The surface this nanobody covers on the ribonuclease P protein component of Vibrio vulnificus centres on a helix near the N terminus. Hydrophobic side chains from that helix and nearby strands form a patch bordered by arginines and lysines.

Target sequence: MNTYAFNRELRLLTPEHYQNVFQQAHRAGSPHFTIIARNNNLSHPRLGLAVPKKQIKTAVGRNRFKRLARESFRNTQHQLPNKDFVVIAKKSAQDLSNEELFKLFDKLWHRLSRPSRG

Starting binder: EVQLVESGGGLVQPGGSLTLSCAASGFTFDDTIDAWYRQAPGKKRELVAGITSSGSAEYMDSVKGRFTISRDNAKNSVYLQMNSLRAEDTAVYYCARLDIFGDLPIPFLHWGQGTLVTVSS

Numbering runs sequentially along each chain, without an antibody scheme. At the start, the binder's CDR1 and CDR3 loops meet the target helix around Pro15 and Tyr18, while CDR2 lies along the target loop from Arg8 to Thr14. Every structure and effect described here comes from computational prediction rather than measurement. All changes are made in the binder, each mutant starting from the best design so far.

## Mutant 1

Q: Binder Phe29 grazes target Lys53, binder Thr32 has no stable contact, and binder Ala57 makes a backbone hydrogen bond to target Arg8. Is binding predicted to improve with phenylalanine 29 to leucine, threonine 32 to proline and alanine 57 to threonine?

A: No, it is about the same, and the starting design stays. Thr57 keeps the bond, as expected of a backbone interaction.

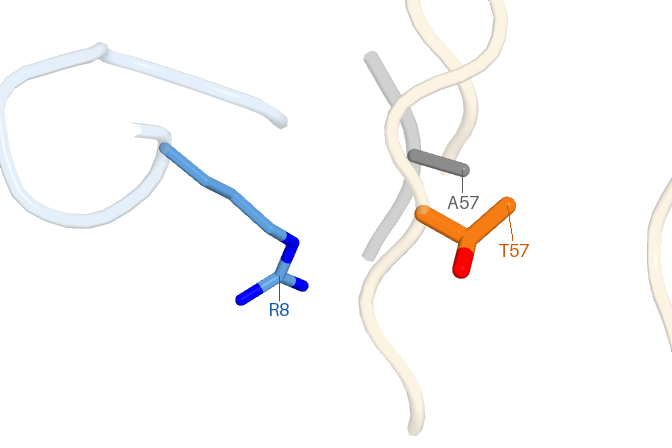
Alanine 57 to threonine beside target Arg8, with the old side chain gray, the new one orange and the target blue. In every panel, a dashed line is a polar contact in that particular model; the description keeps to bonds found in a majority of the models.

## Mutant 2

Q: Phenylalanine 29 to glutamine replaces the CDR1 ring that brushes target Lys53. In predicted binding, is this an improvement or a regression?

A: An improvement, and it is carried forward. Gln29 has no steady partner here, but binder Phe101 in CDR3 gains contact with target Pro52 and Ile88. A polar residue may suit this charged edge better, although the effect appears indirect.

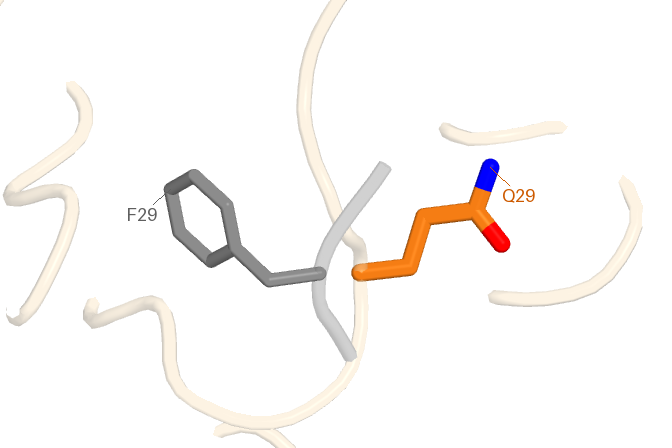
Phenylalanine 29 to glutamine, with the old binder laid onto the new pose.

## Mutant 3

Q: Binder Asp31 in CDR1 forms a salt bridge with target Lys66 and a hydrogen bond to the backbone of target Val51. Does aspartate 31 to serine compromise modelled recognition?

A: No, recognition is essentially unaffected, and Asp31 stays. Serine loses these interactions, but binder Asp30 takes up a salt bridge to Lys66, which probably compensates.

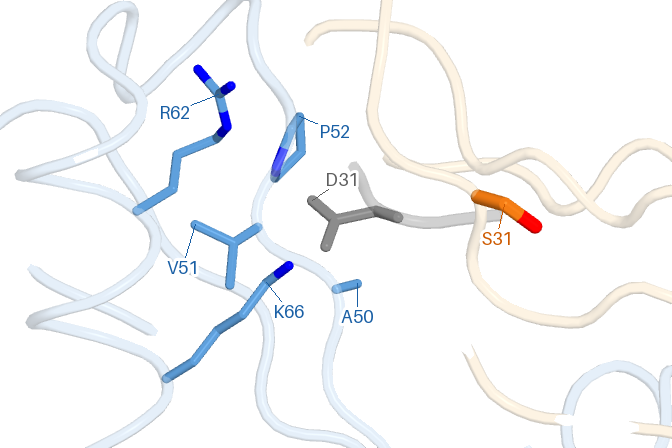
Aspartate 31 to serine, with target Ala50, Val51, Pro52, Arg62 and Lys66.

## Mutant 4

Q: Binder Thr32 in CDR1 makes no lasting contact. Is the nanobody expected to bind better with threonine 32 to proline?

A: No, about the same, so the change is dropped. Proline does not engage the target either, and the loop seems to tolerate its more restricted backbone.

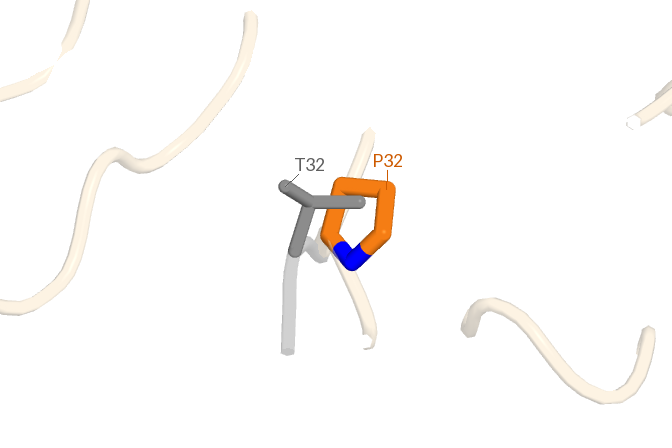
Threonine 32 to proline, with no target residue close enough to draw.

## Mutant 5

Q: Binder Gln29 has no firm hold on the target. For computed binding, is glutamine 29 to leucine an improvement or a regression?

A: A regression, so glutamine remains. Leucine finds no partner either, while binder Tyr37 loses target Glu16 and binder Glu58 loses its salt bridge to target Arg8. Both leucine and phenylalanine trail glutamine, suggesting a preference for polarity that direct contacts do not explain.

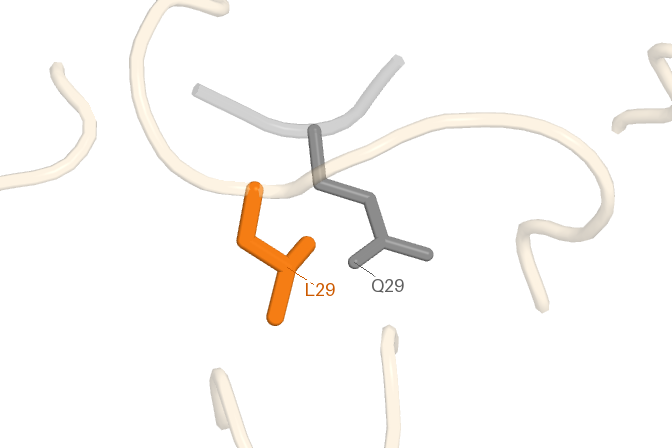
Glutamine 29 to leucine, with no target residue near enough to show.

## Mutant 6

Q: Binder Asp103 in CDR3 forms a salt bridge with target Lys54. Does aspartate 103 to glutamate compromise predicted recognition?

A: No, it holds level, and Asp103 stays. Glutamate makes the same bridge, presumably because the flexible lysine accommodates a longer acid.

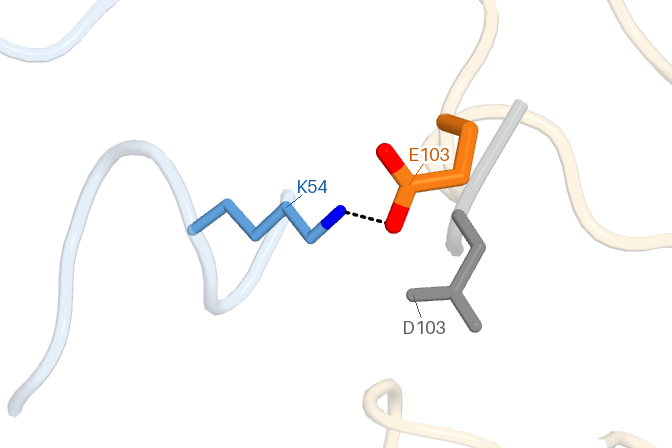
Aspartate 103 to glutamate beside target Lys54.

## Mutant 7

Q: Binder Ser53 in CDR2 skims target Lys66. In CDR3, Leu98 rests on target Pro15, Tyr18 and Gln19, and Asp103 pairs with target Lys54. Is modelled binding better with serine 53 to tyrosine, leucine 98 to glutamate and aspartate 103 to tryptophan?

A: No, it is far worse, and none is kept. No reliable bound arrangement emerges. Burying a charge against the helix, removing a salt bridge and adding bulky rings could each hurt, but their effects cannot be separated.

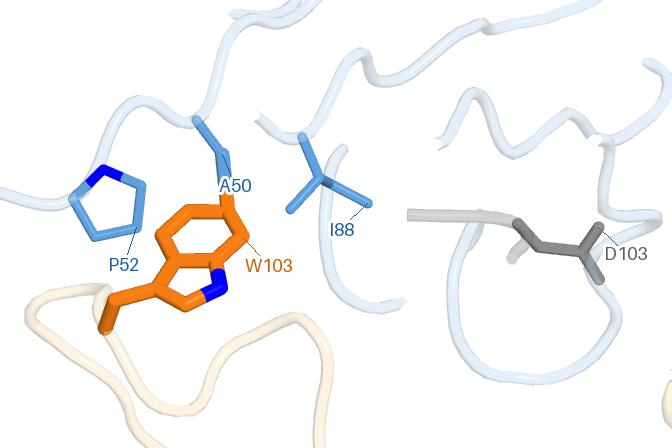
Aspartate 103 to tryptophan, with target Ala50, Pro52 and Ile88 and the old binder laid onto the new pose.

## Mutant 8

Q: Binder Ala35 in CDR1 sits against target Pro15. Is alanine 35 to tryptophan a predicted improvement or regression over the best design so far?

A: A large regression, so alanine stays. The binder can no longer be placed with confidence. The likely cause is crowding, since an indole ring needs much more room than a methyl group.

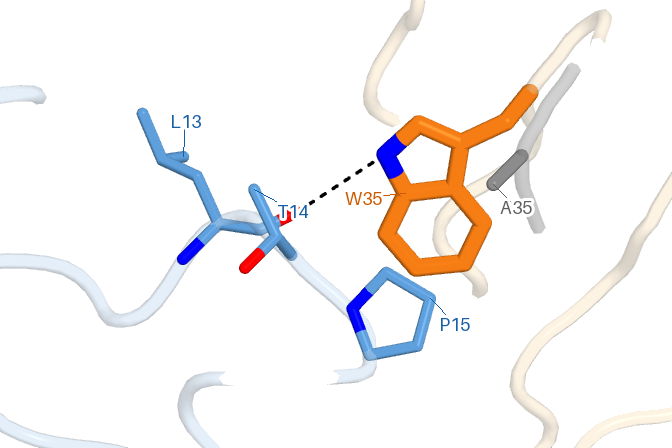
Alanine 35 to tryptophan, with target Leu13, Thr14 and Pro15.

## Mutant 9

Q: Binder Phe101 in CDR3 lies on target Phe22, Ala50, Pro52 and Ile88. Does phenylalanine 101 to leucine compromise computed recognition?

A: No, recognition improves, and Leu101 joins Gln29 in the best design so far. Leucine touches the same residues, and binder Ala57 regains its backbone bond to target Arg8. A smaller, branched side chain may settle into this hydrophobic patch more easily than a flat ring.

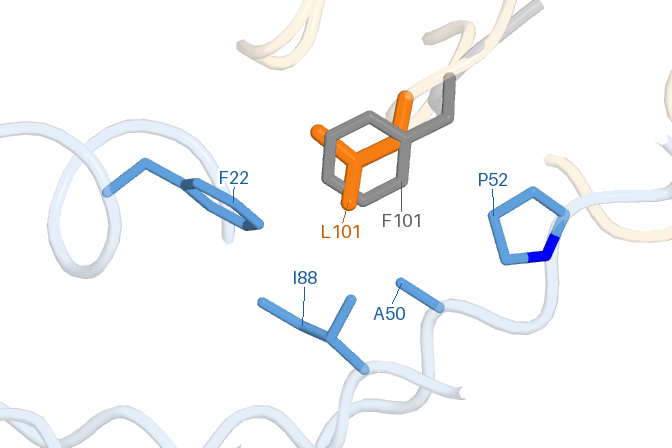
Phenylalanine 101 to leucine among target Phe22, Ala50, Pro52 and Ile88.

## Mutant 10

Q: Binder Ile33 in CDR1 presses against target Thr14, Pro15 and Tyr18. Is binding predicted to be better with isoleucine 33 to valine?

A: No, about the same, and the change is not adopted here. Valine reaches the same partners, so isoleucine's extra carbon seems dispensable.

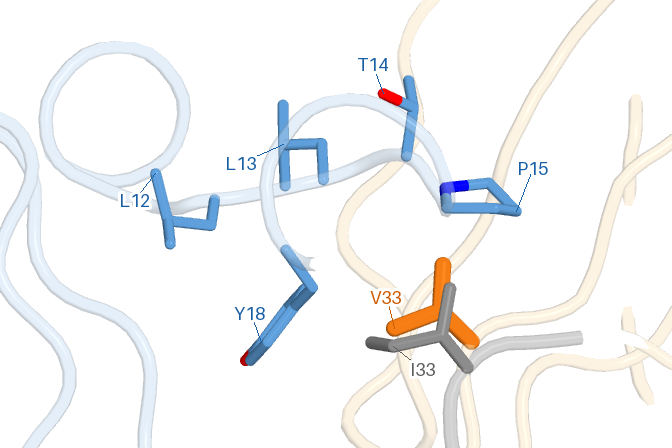
Isoleucine 33 to valine, with target Leu12, Leu13, Thr14, Pro15 and Tyr18.

## Mutant 11

Q: Binder Gly50 in CDR2 lightly contacts target Leu13. In modelled binding, is glycine 50 to phenylalanine an improvement or a regression?

A: A large regression, and glycine is retained. The resulting complex is too uncertain to read contacts from. Glycine probably lets the target loop approach closely, so a position with little contact need not have room to spare.

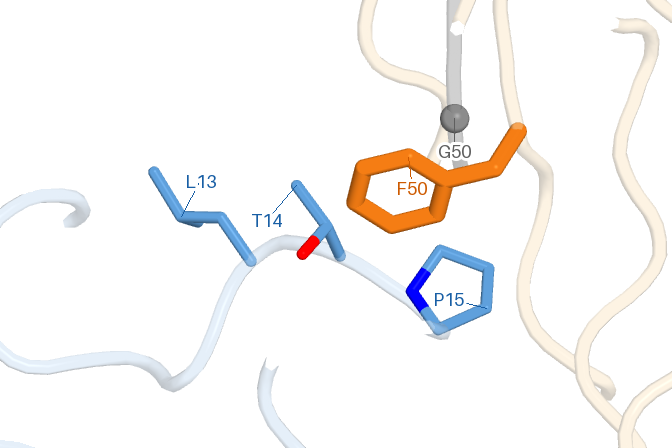
Glycine 50 to phenylalanine, with target Leu13, Thr14 and Pro15.

## Mutant 12

Q: Binder Thr28 in CDR1 only just reaches target Lys53. Is threonine 28 to tyrosine expected to compromise recognition?

A: Yes, recognition suffers, and Thr28 stays. Tyrosine lies against Lys53, but binder Gln29 loses the hydrogen bond it has by now formed to that lysine's backbone. Binder Asp31 also loses its salt bridge to target Lys66. The added packing apparently fails to repay these polar losses.

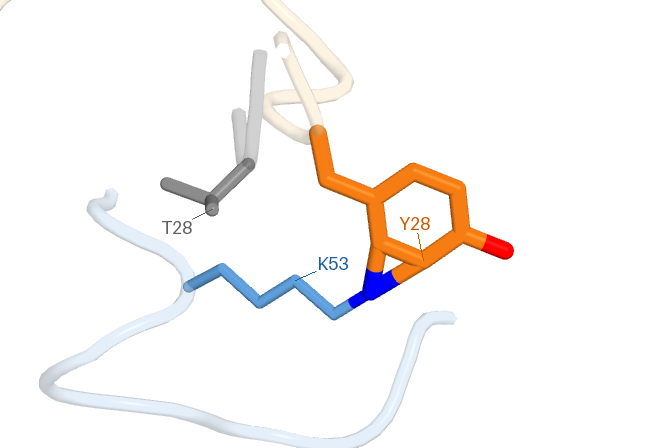
Threonine 28 to tyrosine beside target Lys53.

## Mutant 13

Q: Alanine 35 to isoleucine puts a branched side chain where the binder meets target Pro15. Is computed binding better?

A: No, far worse, with no trustworthy placement of the binder, so Ala35 remains. Isoleucine is considerably smaller than tryptophan yet also fails, suggesting very little free space here.

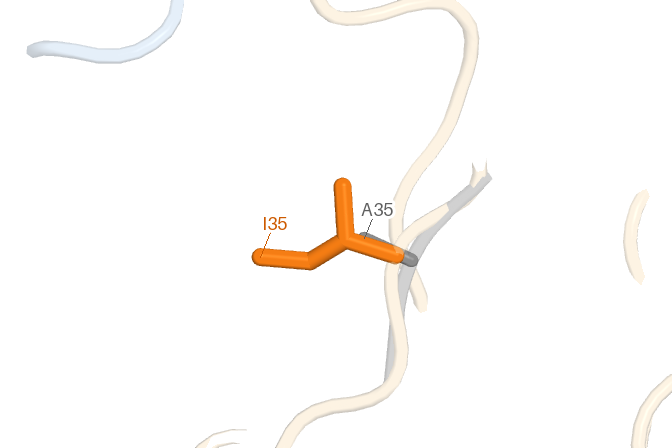
Alanine 35 to isoleucine, with the old binder laid onto the new pose.

## Mutant 14

Q: Binder Ser54 in CDR2 makes glancing contact with target Arg11. For predicted binding, is serine 54 to glutamine an improvement or a regression?

A: Neither; it performs on par and is set aside. Glutamine forms a hydrogen bond to target Arg70. Such a bond may gain little at the rim, where it competes with water.

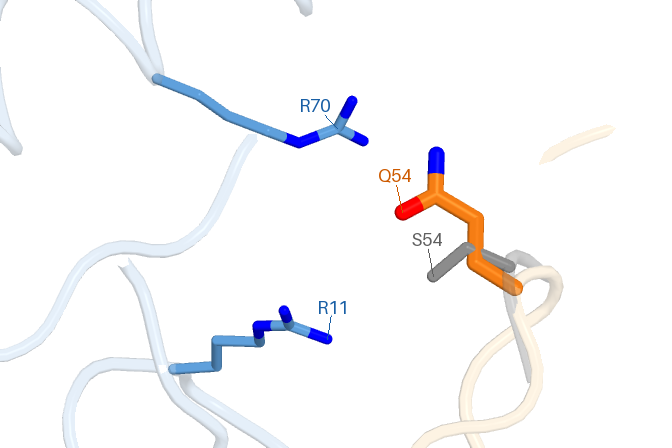
Serine 54 to glutamine, with target Arg11 and Arg70.

## Mutant 15

Q: Binder Ile33 contacts target Thr14, Pro15 and Tyr18, binder Ser54 brushes target Arg11, and binder Ala57 bonds through its backbone to target Arg8. Do isoleucine 33 to valine, serine 54 to glycine and alanine 57 to threonine together compromise modelled recognition?

A: No, it improves slightly, and all are kept. Val33 and Thr57 preserve the old contacts, while Gly54 has no steady one. Glycine might ease the CDR2 turn, but the contacts do not explain the gain, and no single change can be credited.

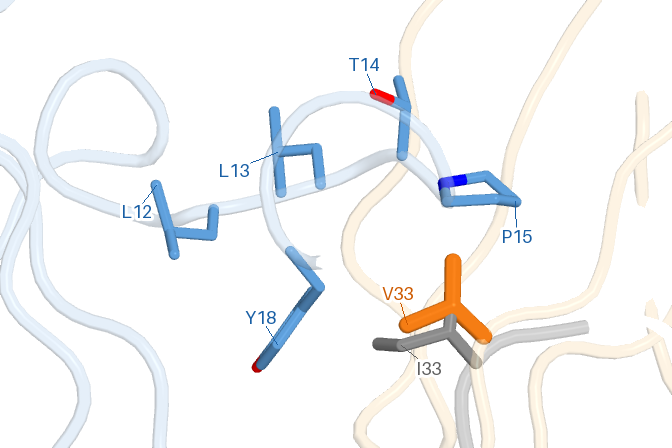
Isoleucine 33 to valine in the combined mutant, with target Leu12, Leu13, Thr14, Pro15 and Tyr18.

## What the predictions favor

Mutant 15 is the best design overall, carrying Gln29, Val33, Gly54, Thr57 and Leu101. Its predicted binding is far better than the starting design's, though confidence in its interface is only moderate.

Final binder: EVQLVESGGGLVQPGGSLTLSCAASGFTQDDTVDAWYRQAPGKKRELVAGITSGGSTEYMDSVKGRFTISRDNAKNSVYLQMNSLRAEDTAVYYCARLDILGDLPIPFLHWGQGTLVTVSS

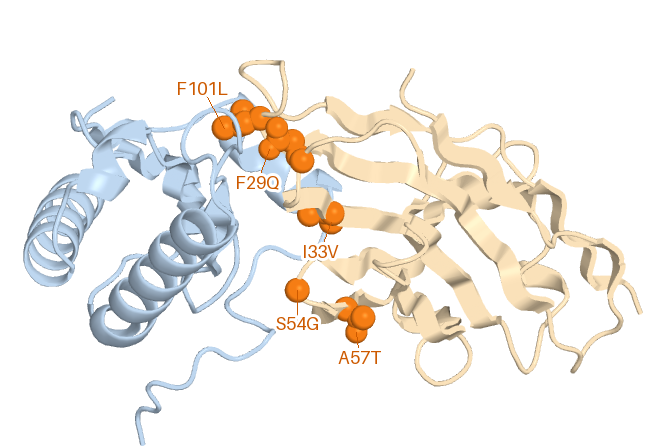
The final complex, with the target pale blue, the binder pale orange and side chains that differ from the start as orange spheres.

The predictions favor a closely fitted aliphatic centre. Binder Leu98 and valine or isoleucine at 33 cover target Pro15 and Tyr18, while binder Ile100 reaches target Tyr18 and Ala50. At binder position 101, leucine is preferred to phenylalanine against target Phe22, Ala50 and Ile88.

Around that centre, the favored design meets charges with polar partners. Binder Asp30 pairs with target Lys53 and Arg62, binder Asp31 with target Lys66, and binder Glu58 with target Arg8, while framework Tyr37 hydrogen-bonds to target Glu16. Of these, only Asp31 is varied, and serine is tolerated there. Binder position 29 does better with glutamine than with either hydrophobic residue tried.

Above all, the predictions favor keeping binder Ala35 and Gly50 small where they face target Pro15 and Leu13. Besides bulk at those sites, they argue against tyrosine at binder position 28 and against combining Tyr53, Glu98 and Trp103 in the binder.